Side-chain changes in an antibody against a Methylobacterium DUF4279 protein

The starting design was an antibody Fv set against a largely helical face of a DUF4279 domain-containing protein from Methylobacterium. All structures and effects on binding described here were computed, and none was measured.

Target: MASVDRSTATLRMLGNDLDPDEITRLLGTAPTGAARRGEQILSSLKRIHIAQTGRWALRVRELSPGNLDAQIREILARTTGDLAIWRGLSRRFECRVVCGLFLRTGNEGAAIAPDLLAMLGERRLHLDLDLYAANSPEDPDARDGTRH

Starting design: VH: QVQLQQSDAELVKPGASVKISCKASGYSFTVSKIHWVKQKPEQGLEWIGYIVPFFDIIKYNEKFKGKATLTADKSSSTAYMQLNSLTSEDSAVYFCKMLEKHYWGQGTTLTVSS VL: DIVMTQSQKFMSTSLGNRVSVTCKASQNILILVAWFQQKPGQSPKTLIYSASTRHSGVPDRFTGSGSGTDFTLTINNVQSEDLAEYFCQQYDGNILTFGGGTKLEIK

Binder residues carry H: or L: for the heavy or light chain and are numbered sequentially along each; unprefixed residues belong to the target. The heavy chain's first two loops lay against the helix bearing Arg73, Glu74 and Ala77 and also reached Met119 and Arg123. The light chain met Arg25 and Leu26 on one side and Asp82 and Ala84 on the other. Each round altered the parent sequence, meaning the best design up to that point.

Round 1 combined H:Y27F, L:N28Y, L:Y91A and L:D92N. H:Tyr27 had hydrogen-bonded to Arg123 and L:Tyr91 to Asp82, while Arg25 had received a backbone hydrogen bond from L:Asn28 and a salt bridge from L:Asp92. In the prediction, the variant looked like a far worse binder than the parent sequence. It could not be placed reliably on the target. Removing two hydroxyls and a charge together may have cost too many polar anchors.

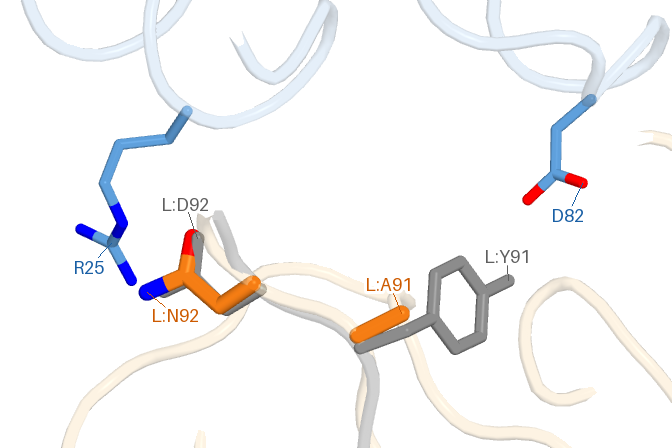
L:D92N and L:Y91A laid onto the parent's pose near Arg25 and Asp82, with old side chains gray, new ones orange and target residues blue. Throughout, dashed lines are the polar contacts of just the one model drawn; the text goes by what most predictions agree on, which may be fewer bonds.

Round 2 made H:S28N and H:L99E. H:Ser28 had rested on Met119, and H:Leu99 had no consistent partner. Predicted binding went up, and this variant became the parent sequence. H:Asn28 hydrogen-bonded to Asp115 and H:Glu99 to the backbone of Gly81. H:Val52 also settled on Ala77, and H:Glu100 gained a salt bridge to Arg123, though it lay near the like-charged Glu122. Both substitutions supplied polar groups able to reach a partner, which probably explained the gain.

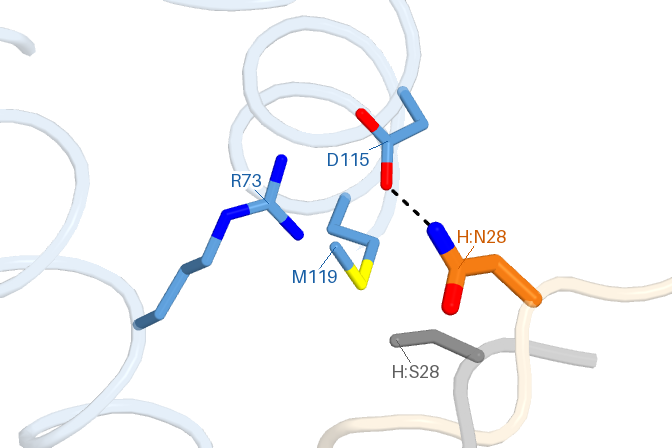
H:S28N with Arg73, Asp115 and Met119.

Round 3 tried H:K33L and L:Y91F. In this parent, H:Lys33 lightly touched Ala77 and Thr79, and L:Tyr91 hydrogen-bonded to Asp82. The variant was predicted to bind far less avidly, and no dependable binding position emerged. Each substitution removed a hydrogen-bond donor, presumably a poor trade beside backbone carbonyls and a carboxylate.

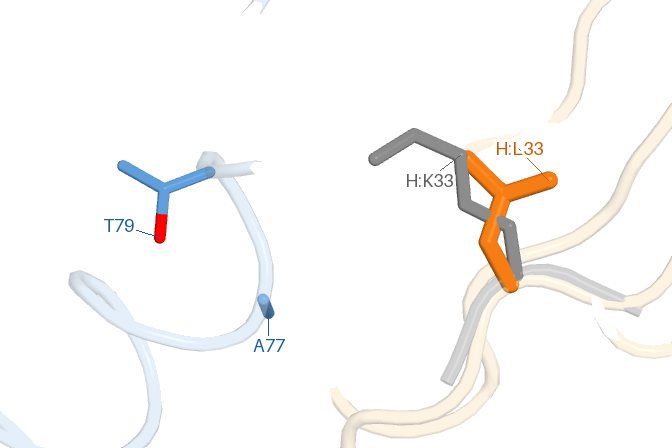
H:K33L laid onto the parent's pose beside Ala77 and Thr79.

Round 4 introduced L:I29V, L:H55N, L:N94G and L:L96W. L:Ile29 had grazed Arg25, L:Asn94 had hydrogen-bonded to the Gly28 backbone, and the other two had no regular target contact. The modelled variant looked like a far better binder, and all four substitutions entered the parent sequence. The new residues themselves touched little: L:Val29 brushed Arg25, and L:Gly94 brushed Arg25 and Gly28. Elsewhere, H:Ile57 came to rest on Ala77 and Arg78 and L:Ile31 on Ile85, while H:Phe54 left Arg73. The direct contacts did not explain the gain, which may have come from a reseating of the loops.

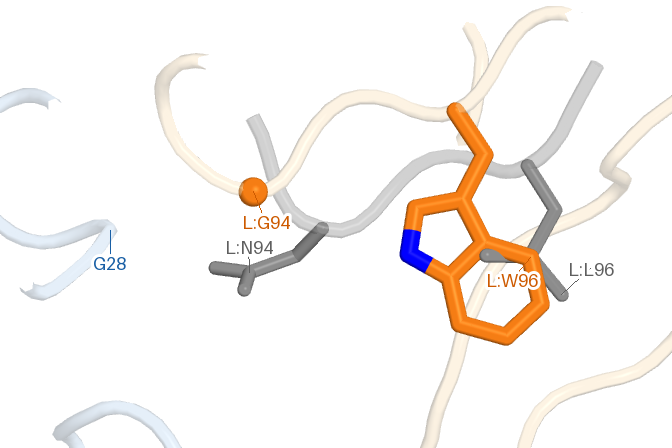
L:N94G and L:L96W with Gly28.

Round 5 paired H:V31G with H:E99W. H:Val31 had nestled among Arg73, Leu76, Ala77 and Met119, and H:Glu99 had bonded to the Gly81 backbone. Computed binding fell steeply. H:Gly31 only grazed Ala77, and although H:Trp99 lay against Asp82 and hydrogen-bonded to it, H:Asn28, H:Thr30 and H:Lys33 lost hydrogen bonds. Emptying the valine's niche may have loosened the whole first heavy-chain loop, though the bulky tryptophan could also have contributed.

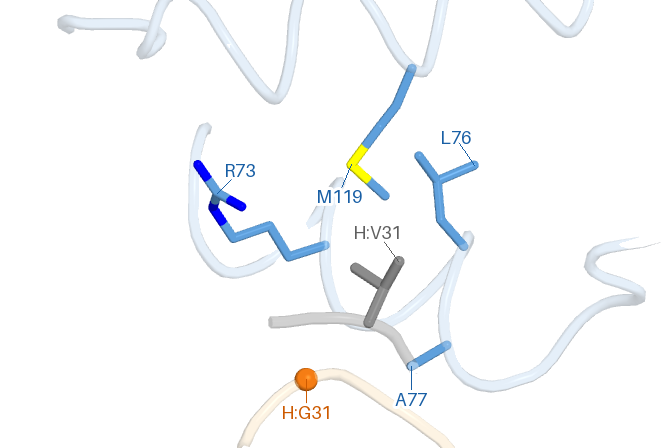
H:V31G with Arg73, Leu76, Ala77 and Met119.

Round 6 brought together H:K33Y, H:K101R, L:Y49L and L:T53S. H:Lys33 now bonded to the backbone at Ala77 and Thr79, and H:Lys101 skimmed Glu122. L:Tyr49 and L:Thr53 both covered Ala84, with the tyrosine also on Asp82. The variant was expected to bind much less avidly than the parent sequence. As in the earlier replacement of H:Lys33, its placement was uncertain. This suggested a need for a slender, charged donor there, although neither round changed the lysine alone.

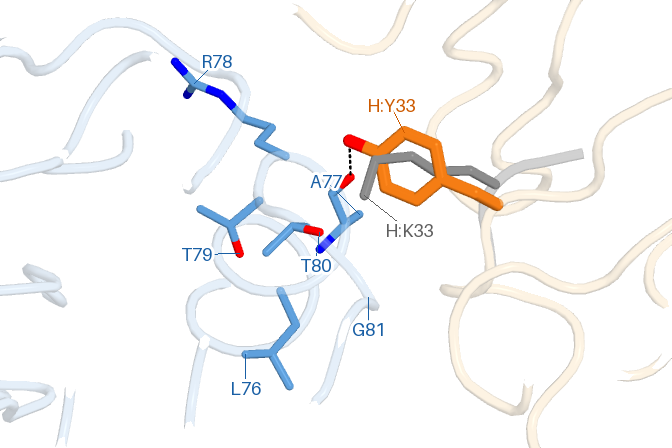
H:K33Y with the target stretch from Leu76 to Gly81.

Round 7 tested L:N28Y and L:S50L. L:Asn28 had bonded to Arg25 through its own backbone, and L:Ser50 had sat at the edge of Asp82, Ala84 and Ile85. The result looked like a much worse binder in the prediction. L:Tyr28 kept the backbone bond. L:Leu50 pressed on Ala84 and Ile85, but L:Thr53 and L:Ile31 lost their hold on those same residues, and H:Ile57 left Arg78. The larger side chain seemed to displace its neighbours.

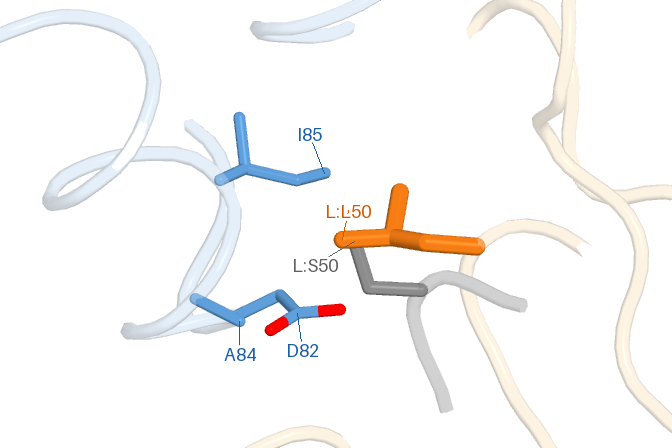
L:S50L with Asp82, Ala84 and Ile85.

Round 8 made H:F55E and H:K59R. H:Phe55 had lain across Arg73, Glu74 and Ala77, and H:Lys59 had just reached Gly28. Predicted binding dropped sharply. H:Glu55 sat close to Glu74, H:Arg59 found no stable partner, and H:Thr30, H:Val31 and H:Ile57 each lost a contact with the helix. Charge repulsion and the missing ring were likely causes, and new packing by H:Phe54 did not compensate.

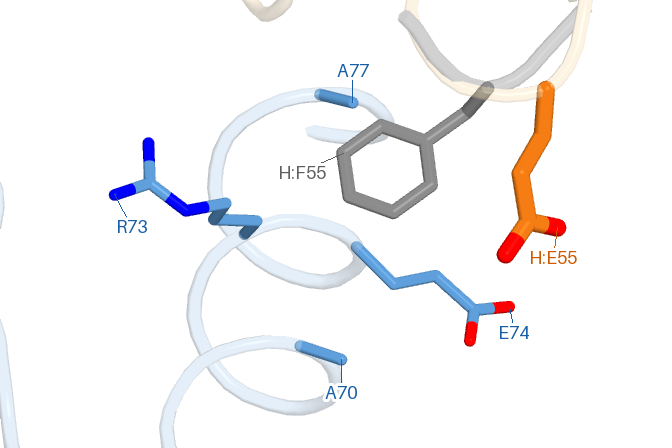
H:F55E with Ala70, Arg73, Glu74 and Ala77.

Round 9 combined H:F55D with L:Y49W, replacing that same ring and the tyrosine over Asp82 and Ala84. The variant was predicted to bind far less avidly. H:Asp55 also faced Glu74, H:Val31 slipped off Leu76 and Ala77, and L:Trp49 only brushed Asp82. The shorter acid apparently met the same repulsion, and the larger ring at L:49 offered less contact than tyrosine had.

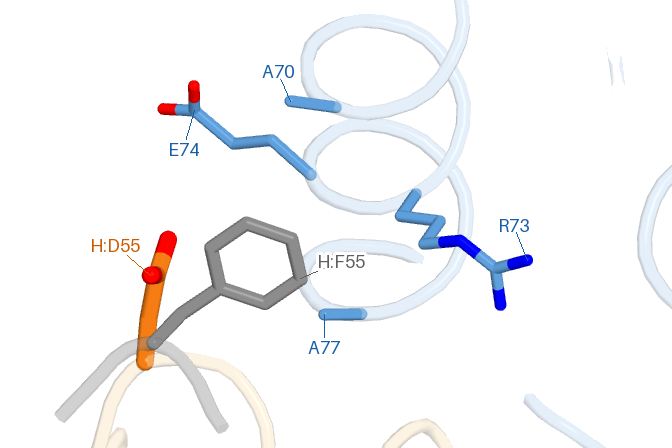
H:F55D with Ala70, Arg73, Glu74 and Ala77.

Round 10 restored two starting residues with H:N28S and L:N55H. H:Asn28 had bonded to Asp115, whereas L:Asn55 had no lasting target contact. The modelled variant looked like a worse binder than the parent sequence. Neither restored residue engaged the target steadily. Serine was probably too short to reach Asp115, though an indirect effect at L:55 remained possible.

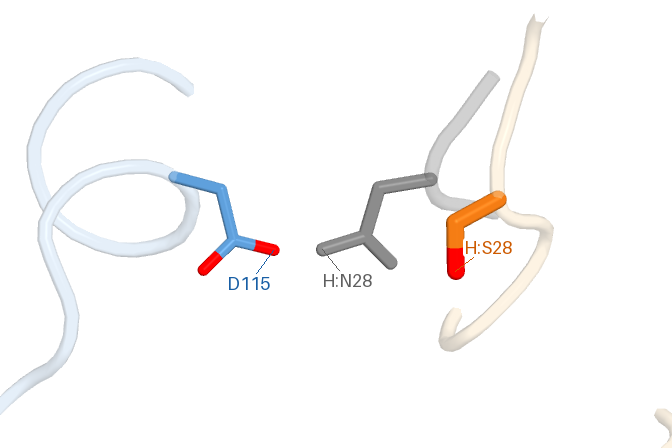
H:N28S with Asp115.

Round 11 applied H:N28G, H:K59R, L:L30A and L:Y49R. The old residues had touched, respectively, Asp115, Gly28 (faintly), Arg25 with Leu26, and Asp82 with Ala84. Computed binding was far down. L:Arg49 formed a salt bridge with Asp82 but gave up Ala84, L:Ala30 no longer reached Leu26, and the Asp115 bond vanished. H:Ile57 also left the helix. These scattered losses seemingly outweighed both the new ion pair and fresh contacts by H:Tyr27.

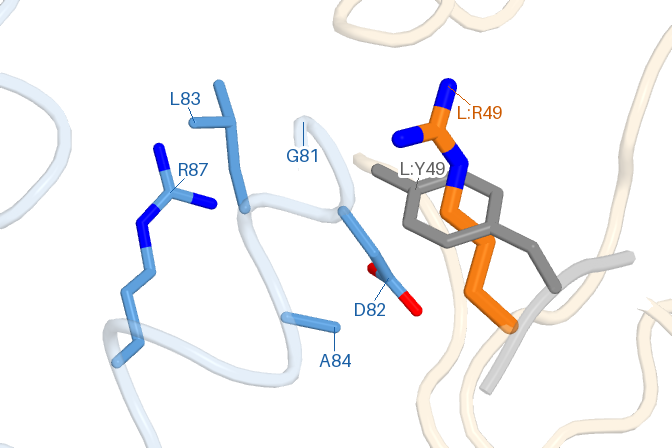
L:Y49R with the stretch from Gly81 to Ala84, and Arg87.

Round 12 made H:N28T and H:E99L, at the residues bonded to Asp115 and the Gly81 backbone. The variant was expected to bind much less avidly. H:Thr28 had no steady partner, H:Leu99 merely grazed Gly81, and H:Ile57 lost Ala77. Leucine's side chain cannot hydrogen-bond, and threonine shares serine's short reach, so the result supported the value of the two bonds gained in round 2.

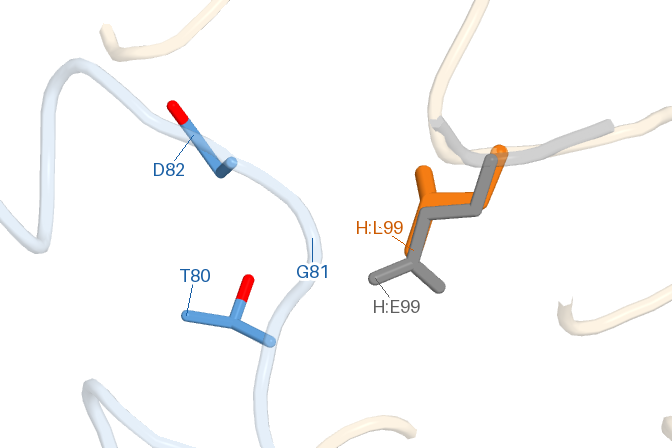
H:E99L with Thr80, Gly81 and Asp82.

Round 13 paired L:S50W with L:T53S. L:Ser50 had lightly touched Asp82, Ala84 and Ile85, and L:Thr53 had leaned on Ala84. The variant looked like a far worse binder in the prediction. L:Trp50 spread over Ala84, Ile85 and Gly88, but L:Ser53 lost contact, L:Ile31 left Ile85 and L:Tyr49 left Asp82. As with leucine, bulk at L:50 appeared to crowd out existing packing.

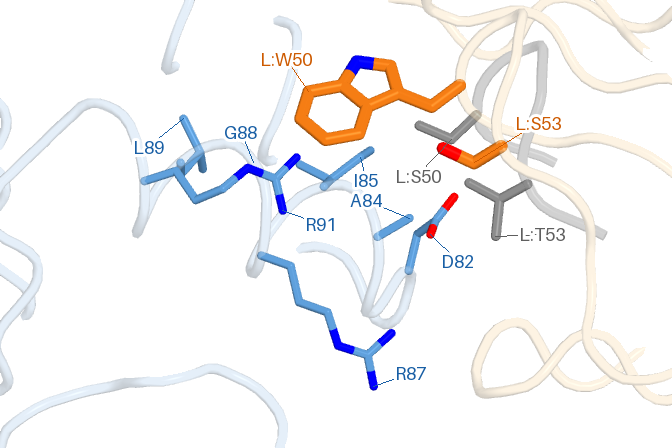
L:S50W and L:T53S with Asp82, Ala84, Ile85, Gly88 and nearby residues.

Round 14 tried H:T30S and L:Y49F. H:Thr30 had hydrogen-bonded to Arg73, and L:Tyr49 had covered Asp82 and Ala84. Predicted binding stayed about level, and the parent sequence was retained. Both new residues preserved those contacts. The useful parts were probably the hydroxyl at H:30 and the ring at L:49, which these conservative substitutions kept.

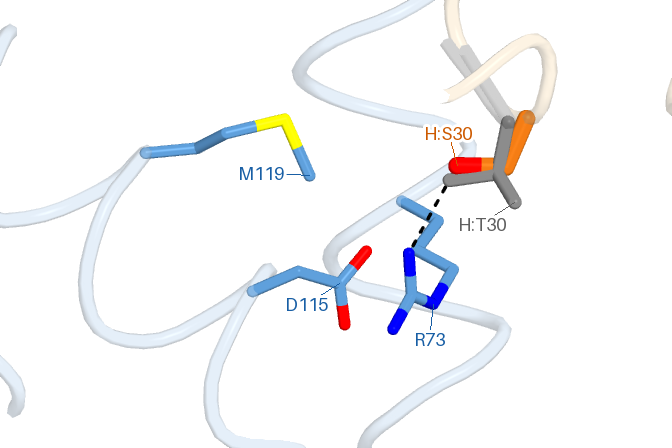
H:T30S with Arg73, Asp115 and Met119.

Round 15 combined H:F55L, L:I31E, L:Y91L and L:D92E. H:Phe55 had spanned Arg73, Glu74 and Ala77, L:Ile31 had met Ile85, L:Tyr91 had bonded to Asp82, and L:Asp92 had paired with Arg25. The variant was predicted to bind far less avidly. L:Glu92 kept the salt bridge and L:Glu31 still touched Ile85, but L:Leu91 lost Asp82. H:Leu55 shifted from Arg73 toward Arg78, and H:Ile57 lost its packing. Even an uncharged replacement seemed not to reproduce the phenylalanine's fit, although the lost Asp82 bond and an acid against Ile85 could also have been responsible.

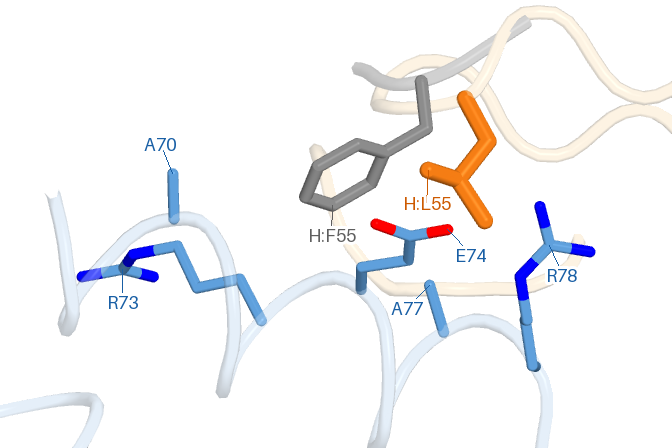
H:F55L with Ala70, Arg73, Glu74, Ala77 and Arg78.

Round 16 introduced H:T30G, H:V31D, L:I31L and L:G93D. H:Thr30 had bonded to Arg73, H:Val31 had filled the niche by Leu76 and Met119, L:Ile31 had touched Ile85, and L:Gly93 had shared a backbone-to-backbone bond with Arg25. The modelled variant looked like a worse binder. H:Asp31 gained a salt bridge to Arg73 but lay near Asp115 and lacked the valine's packing. H:Gly30 lost its bond, L:Leu31 only skimmed Ile85, and L:Asp93 kept the backbone link. The salt bridge probably offset the losses only in part.

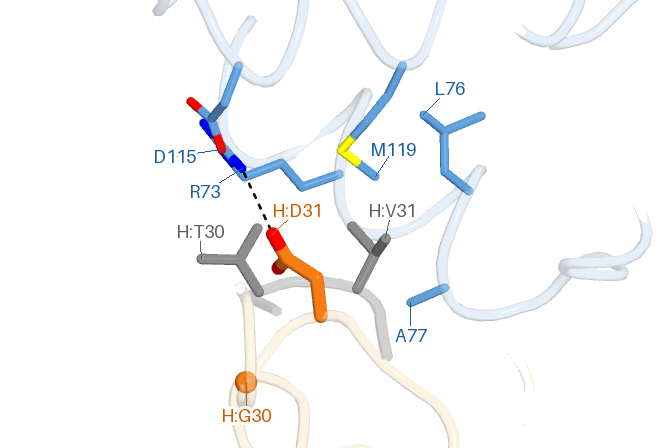
H:V31D and H:T30G with Arg73, Leu76, Ala77, Asp115 and Met119.

Round 17 made L:L30F, L:Y49F, L:T53N and L:Y91D. L:Leu30 had lain on Arg25 and Leu26, L:Tyr49 and L:Thr53 around Ala84, and L:Tyr91 had bonded to Asp82. Computed binding went down. L:Phe30 extended its contacts to Glu22, but L:Phe49 kept only Asp82, L:Asn53 just brushed Ala84 and Arg87, and L:Asp91 only grazed Arg25. Losing the Asp82 bond and the cover over Ala84 likely outweighed the added packing.

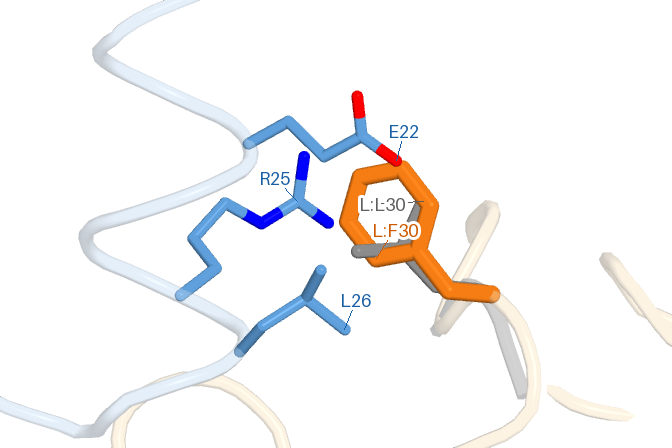
L:L30F with Glu22, Arg25 and Leu26.

The best design overall was the round 4 variant, carrying H:S28N, H:L99E, L:I29V, L:H55N, L:N94G and L:L96W. It was predicted to bind far better than the starting design, with a confidently modelled interface.

Final design: VH: QVQLQQSDAELVKPGASVKISCKASGYNFTVSKIHWVKQKPEQGLEWIGYIVPFFDIIKYNEKFKGKATLTADKSSSTAYMQLNSLTSEDSAVYFCKMEEKHYWGQGTTLTVSS VL: DIVMTQSQKFMSTSLGNRVSVTCKASQNVLILVAWFQQKPGQSPKTLIYSASTRNSGVPDRFTGSGSGTDFTLTINNVQSEDLAEYFCQQYDGGIWTFGGGTKLEIK

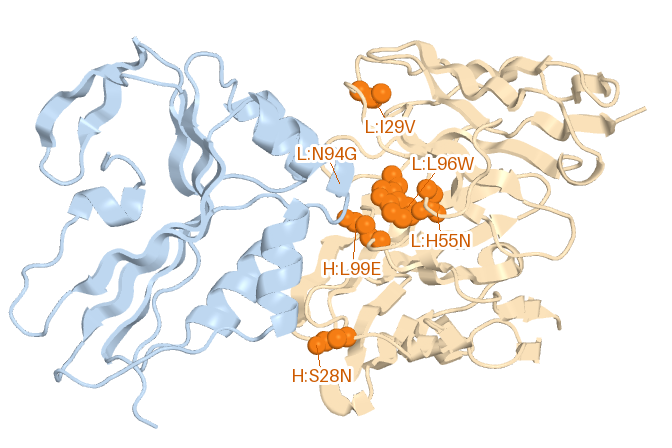
The final complex, with the target pale blue, the binder pale orange and the side chains that differ from the start as orange spheres.

Because substitutions always came in groups, the preferences at single positions remained inferences. Along the Arg73 to Arg78 helix, the predictions favored nonpolar packing from valine at H:31, phenylalanine at H:55 and isoleucine at H:57. Around it they favored well-placed polar groups: asparagine at H:28 for Asp115, a hydroxyl at H:30 for Arg73, lysine at H:33 for the Ala77 and Thr79 backbone, and glutamate at H:99 for the Gly81 backbone.

On the light chain, they favored tyrosine at L:91 for Asp82, an acid at L:92 for Arg25, and nonpolar side chains at L:30, L:31 and L:32 over Leu26 and Ile85. Ala84 was best served by a six-membered aromatic ring at L:49 and threonine at L:53, with L:50 kept small. The predictions argued against acids beside Glu74, bulk at L:50, removing the donors at H:33 and L:91, and giving up established packing for a new salt bridge.